A binder at this site has to cover greasy side chains while accommodating the charged groups and exposed backbone beside them. The target is the curli production assembly/transport component CsgE from Caballeronia, and the binder is an antibody Fv. All structures and changes in binding described here are computed, with none measured.

Target sequence: MENSFVHKGFTVSMNAVRNDADPERVRFDVTVAIEDISTGQFLLNETRPAEAQDKEQMTAERALNLSAREARNLIDGGHTA

Starting Fv: VH: QVQLVQSGAEVKKPGSSVKVSCKASGGSISFQIISWVRQAPGQGLEWMGWIIPFYGKTNYAQKFQGRVIITADESSNTAYMELNSLKSEDTAVYYCAKNGPRSDDDEDSPLLLELAIWGQGTMVTVSS VL: DIVLTQTPLSLPVSLGDQASISCRSSQSLLTSNGNNALHWYLQKPGQSPKLLIYKASTRFSGVPDRFSGSGSGTDFTLKISRVEAEDLGVYFCSQAFRNYIITFGAGTKLELK

Here is the predicted structure of the unmutated complex.
Amino acid sequence: MENSFVHKGFTVSMNAVRNDADPERVRFDVTVAIEDISTGQFLLNETRPAEAQDKEQMTAERALNLSAREARNLIDGGHTA
Amino acid sequence: QVQLVQSGAEVKKPGSSVKVSCKASGGSISFQIISWVRQAPGQGLEWMGWIIPFYGKTNYAQKFQGRVIITADESSNTAYMELNSLKSEDTAVYYCAKNGPRSDDDEDSPLLLELAIWGQGTMVTVSS
Amino acid sequence: DIVLTQTPLSLPVSLGDQASISCRSSQSLLTSNGNNALHWYLQKPGQSPKLLIYKASTRFSGVPDRFSGSGSGTDFTLKISRVEAEDLGVYFCSQAFRNYIITFGAGTKLELK
């Protein structure tokens, strides 16, 4: 499952793929690419696991939504406090 | 406001390693870009690398590639810089630093890594 | 890597003088949205560097009005309209525009005549 959006001068592209390596856990690997529109350079292009919590099952849609919030937080990181 | 507090001064022998810590308070480092910059006595500033703690993504200056390891521990809100195979030329003050908060006026700006927040510096002396 | 060349390397002044420090970049630092990715710092003896100006011309919080930054593309200037004793130290420019590799100029020492 894929999603992309523009945030504050960056294109954020995400792809969630189910990882079946552990049969006892529902997991997705999410690749997050953050590209500076002005330069074409990548701030980030990394794959990370997104794992299910006890009460709520991990889905591709949830994995993408979590990764989108994380990407926005990184791009906004200069607004900390 | 975020503050960065570094570990104390160190004296090392050539060939050894040093690991300097940088503890943040007033905000999480997880989604920050934490840079390490050094300054030899009487010399200019030299960027060594940075880390994005949540992703574990690092970027190293070519000069230090293979000798520097930058890590972070999100649970203690602390970044680390390890420099291996120390030489006398590595005698310097080592700083951690991060970009400042972006104001509402900056929201359309690319992230440009202006280093607004600096640790106090850690003197590392390498002597034979 | 983008090279930043500062001139002069040493700038002797009297208190109350105007001072002007140059930083020239080997590549343009002008972004597609019109920002210039060039920053200025002051380091006083025995202290950490402090950010003065970011994006070529924006004063950082708490920086006095006597500091101003100008320039675009490859040529940048920091001006101090009336030098005060607390302004003495070493001034650095920096950039990280391409590939997020930070580079610094060699520094300009502002010192009393």

Numbering is sequential along each chain. Antibody residues are marked heavy-chain or light-chain, and unmarked residues belong to the target.

Initially, heavy-chain F31, I52 and Y55 gather around L74, heavy-chain F54 lies against R48 and E70, and heavy-chain K57 forms a salt bridge with E46. Light-chain Y100 rests on F42 and L43 and hydrogen-bonds to D36. Each candidate adds mutations to the template, the best design so far.

Heavy-chain Q to K at position 32 with Y to F at position 55 gives a large loss in predicted affinity. The lysine lies against G77 and G78, where glutamine only grazes G77. The phenylalanine keeps L44 and R48 but loses L74, a possible cost that cannot be separated from the new charge.

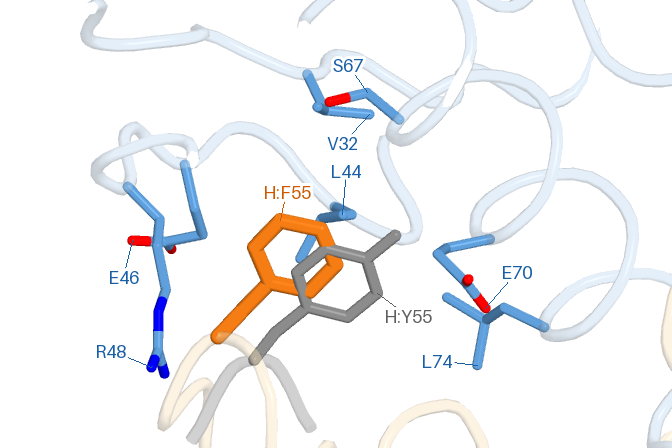
Heavy-chain Y to F at position 55 near L44, R48 and L74, with the old side chain gray, the new orange and target residues blue. Here and below, any dashes link polar atoms that lie close in one sampled model; the text follows the consensus of the predictions, so the two can differ.

Against the template, the candidate with heavy-chain K to S at position 98 and S to W at position 109 is predicted to bind far more weakly. The original residues only brush G77 and K8, respectively. The candidate cannot be placed reliably, so contacts leave the loss unexplained.

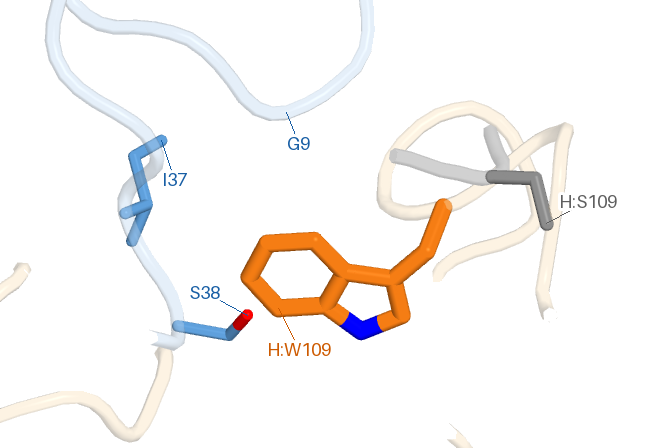
Heavy-chain S to W at position 109, with G9, I37 and S38.

For heavy-chain Q to S at position 32 and N to E at position 99, the prediction is sharply reduced binding. Both original side chains skim G77, and no dependable complex emerges with their replacements. Such light contacts do not reveal the cause.

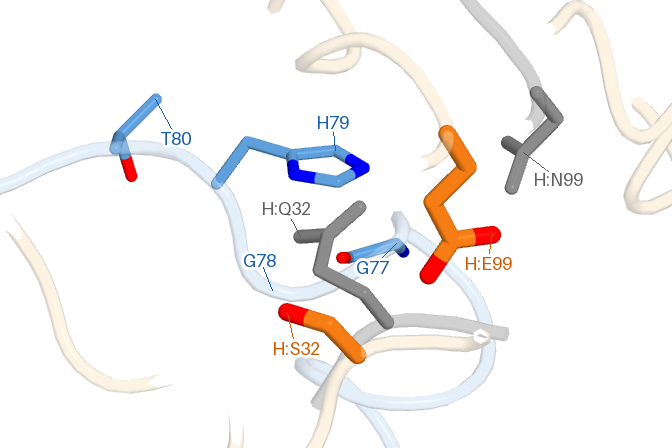
Heavy-chain Q to S at position 32 and N to E at position 99, with G77, G78 and H79.

If light-chain S to A at position 32 and Y to T at position 100 are applied, binding is expected to fall steeply. In the template, the serine touches S38 and the tyrosine engages D36, F42 and L43. The candidate's placement is uncertain, but threonine is plausibly too short to stand in for the ring.

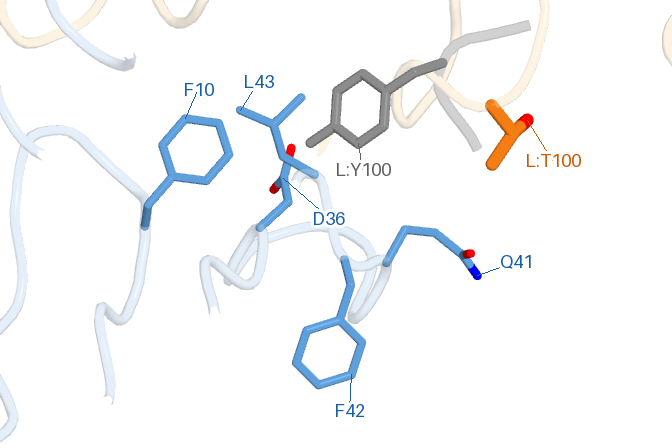
Light-chain Y to T at position 100, overlaid on the template's pose beside D36, F42 and L43.

Versus the template, light-chain R to Q at position 98 is predicted to bind better. Arginine has no stable contact, and glutamine only grazes Q41. Hydrogen bonds appear elsewhere, from heavy-chain Y55 to the A71 backbone and from the light-chain N99 backbone to Q41, suggesting an indirect benefit. This candidate becomes the template.

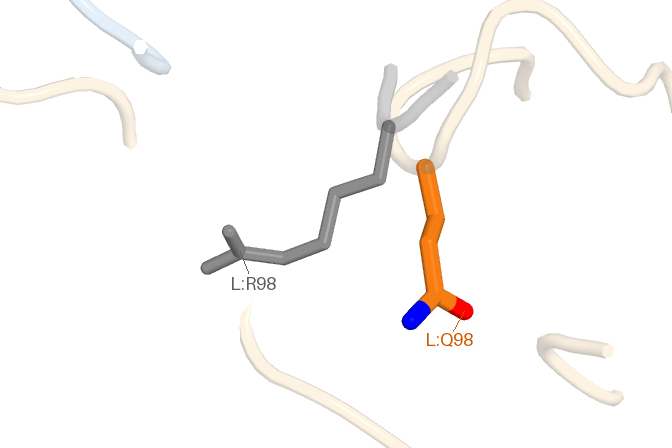
Light-chain R to Q at position 98, with no target residue near enough to draw.

Heavy-chain F to W at position 54 brings a large loss in predicted affinity. Phenylalanine sits against R48 and E70, whereas the tryptophan candidate finds no convincing placement. The larger indole may not fit between these long charged side chains.

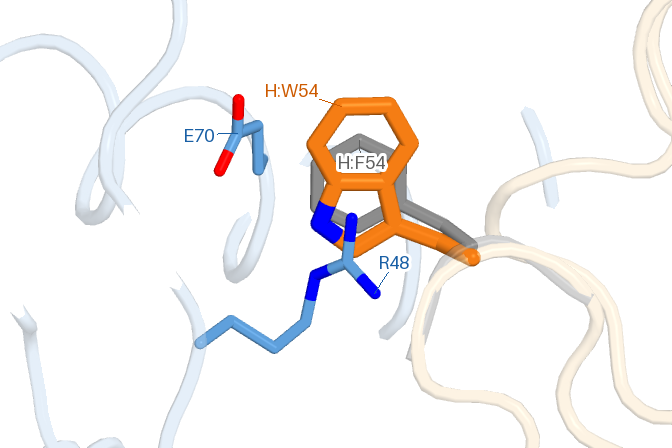
Heavy-chain F to W at position 54, overlaid on the template's pose beside R48 and E70.

Compared with the template, the candidate with light-chain F to L at position 97 and Y to F at position 100 binds tighter in the prediction. Leucine preserves the T39 contact, while phenylalanine keeps Q41, F42 and L43 and adds F10. The template's tyrosine no longer bonds to D36, so its hydroxyl may be dispensable on this largely nonpolar patch. Heavy-chain W50 also gains L43, although heavy-chain Y55 loses its A71 bond and heavy-chain K57 its packing against E46. Both mutations carry forward, their individual shares unknown.

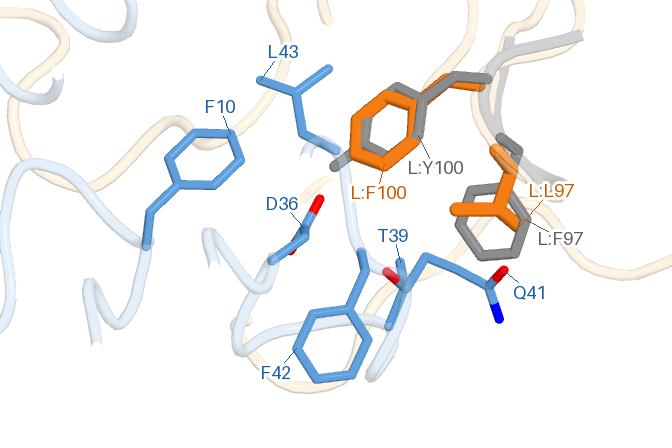
Light-chain F to L at position 97 and Y to F at position 100, with F10, T39, F42 and L43.

For heavy-chain F to S at position 54 with light-chain N to D at position 99, the prediction is essentially unchanged binding. Their respective backbone hydrogen bonds to R48 and Q41 survive. The ring's contacts with R48 and E70 vanish, but among other shifts heavy-chain F31 picks up R48 and heavy-chain I33 reaches L74, perhaps compensating. The template stays.

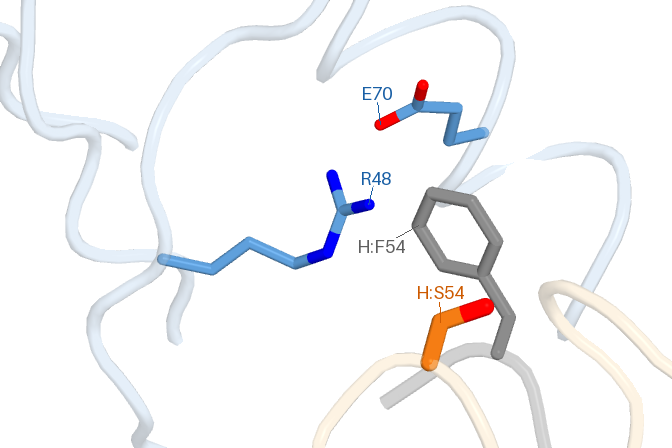
Heavy-chain F to S at position 54, with R48 and E70.

With heavy-chain F to I at position 54 and Y to D at position 55, binding is expected to drop sharply. Isoleucine keeps E70 but loses R48, backbone bond included. Aspartate forms a salt bridge with R48, yet gives up L74 and approaches the negative E46. Repulsion and lost nonpolar cover may outweigh the new pairing.

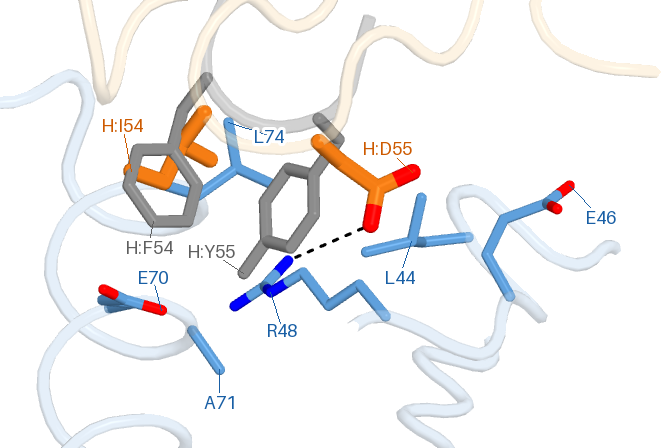
Heavy-chain F to I at position 54 and Y to D at position 55, with E46, R48, E70 and L74.

Relative to the template, heavy-chain I to V at position 52 is predicted to bind worse. Isoleucine spans L43 and L74, while valine reaches only L74. Being a carbon shorter, it probably leaves a gap between the leucines.

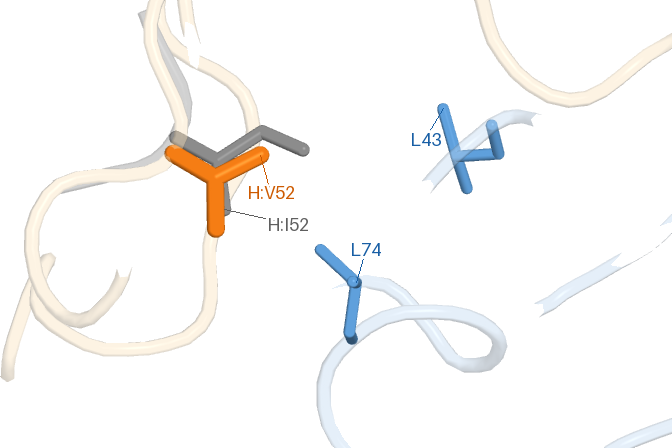
Heavy-chain I to V at position 52, with L43 and L74.

Heavy-chain Y to R at position 55 with N to D at position 99 produces a large loss in computed affinity. The tyrosine covers L44, R48 and L74, and the asparagine just brushes G77. No reliable complex results. Arginine could be repelled by R48, though either mutation may be responsible.

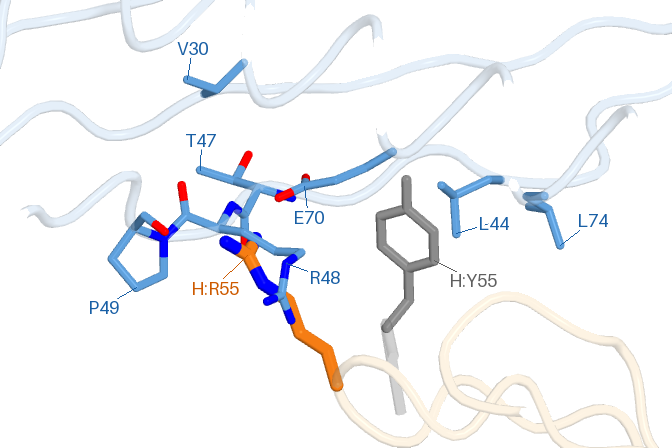
Heavy-chain Y to R at position 55, overlaid on the template's pose beside L44, R48 and L74.

The candidate with heavy-chain L to W at position 112 and the template are predicted to bind about equally. Leucine touches F10 and I75, whereas tryptophan holds no lasting contact, suggesting that this packing contributes little. The mutation is not kept.

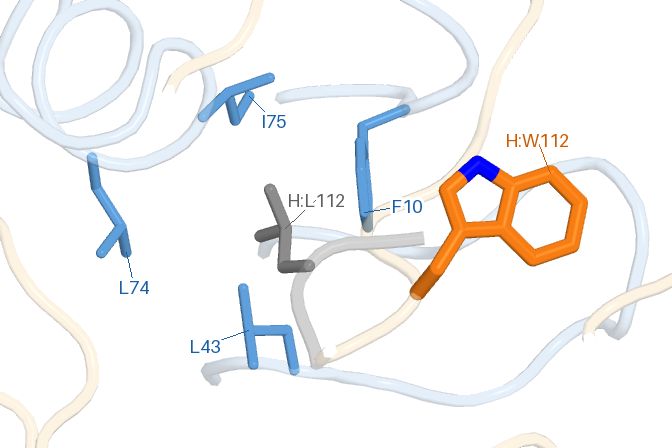
Heavy-chain L to W at position 112, with F10, L43, L74 and I75.

For heavy-chain Y to N at position 55, the prediction is greatly reduced binding. The ring's firm contact with L44, R48 and L74 gives way to glancing contact with L44, E46 and R48. This lone mutation suggests that a small polar group cannot cover the surface here.

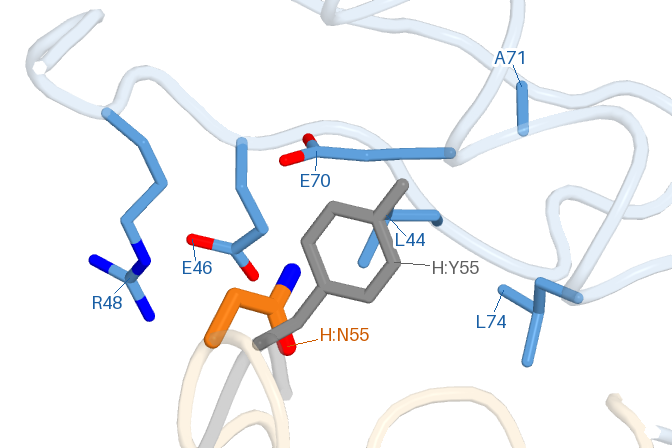
Heavy-chain Y to N at position 55, with L44, E46, R48 and L74.

If heavy-chain F to Y at position 31 and light-chain F to Y at position 100 are introduced, modelled binding falls steeply. The heavy-chain phenylalanine lies on E70, N73 and L74, and the light-chain one on F10, Q41, F42 and L43. Neither tyrosine settles against the target, the antibody shifts, and heavy-chain W50 loses L43. Earlier templates tolerate light-chain Y100, which casts suspicion on the heavy-chain hydroxyl without isolating it.

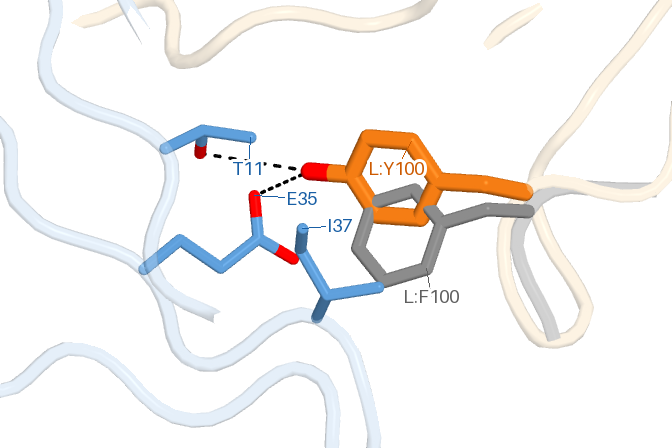
Light-chain F to Y at position 100, with the template overlaid on the new pose near T11, E35 and I37.

Versus the template, heavy-chain I to Y at position 52 is predicted to bind far worse. Tyrosine keeps L74 but trades L43 for L44. Heavy-chain I33 gains L74, while heavy-chain Q32 loses a hydrogen bond to the G77 backbone. As with valine, L43 is missed, so shape seems to matter more than bulk.

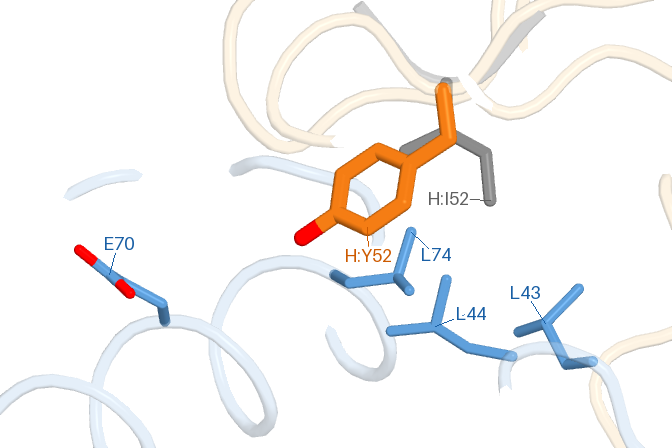
Heavy-chain I to Y at position 52, with L43, L44 and L74.

Heavy-chain Q to F at position 32 with Y to W at position 55 yields a gain in predicted affinity. Phenylalanine rests on G78 and gives up glutamine's bond to the G77 backbone, which heavy-chain K98 now engages. Tryptophan retains L44, R48 and L74 and extends to E46 and E70, while heavy-chain I33 gains L74. The broad indole plausibly suits this mixed surface, but the credit belongs to the pair, and both are kept.

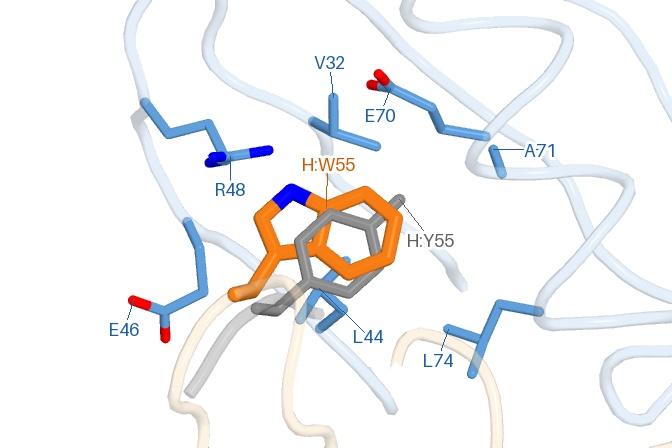
Heavy-chain Y to W at position 55, with L44, E46, R48, E70 and L74.

This candidate is the best overall, with a confidently modelled interface and far better predicted binding than the start. It carries heavy-chain F32 and W55 and light-chain L97, Q98 and F100.

Final Fv: VH: QVQLVQSGAEVKKPGSSVKVSCKASGGSISFFIISWVRQAPGQGLEWMGWIIPFWGKTNYAQKFQGRVIITADESSNTAYMELNSLKSEDTAVYYCAKNGPRSDDDEDSPLLLELAIWGQGTMVTVSS VL: DIVLTQTPLSLPVSLGDQASISCRSSQSLLTSNGNNALHWYLQKPGQSPKLLIYKASTRFSGVPDRFSGSGSGTDFTLKISRVEAEDLGVYFCSQALQNFIITFGAGTKLELK

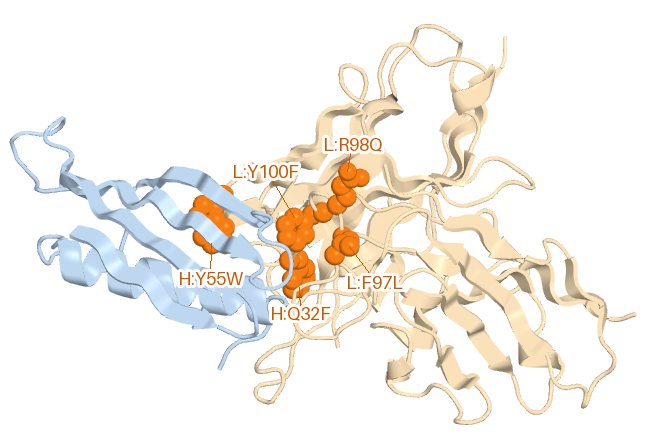
The final complex, with the target pale blue, the binder pale orange and the mutated side chains as orange spheres.

The predictions favor closely fitted nonpolar cover over L43, L44 and L74. In the heavy chain, that means isoleucine at 52, a large aromatic at 55 (tryptophan, alongside phenylalanine at 32) and probably phenylalanine at 31. In the light chain, they favor phenylalanine at 100 paired with leucine at 97, and glutamine over arginine at 98. Around this core, the model pairs heavy-chain K57 with E46 and heavy-chain D104 with K8, though neither is tested by mutation.

The predictions argue against shortening heavy-chain I52 or giving it a ring, against tryptophan at heavy-chain 54, and against a small polar residue at heavy-chain 55. Charge at heavy-chain 55 and loss of the ring at light-chain 100 also look unfavorable, on the weaker evidence of paired mutations.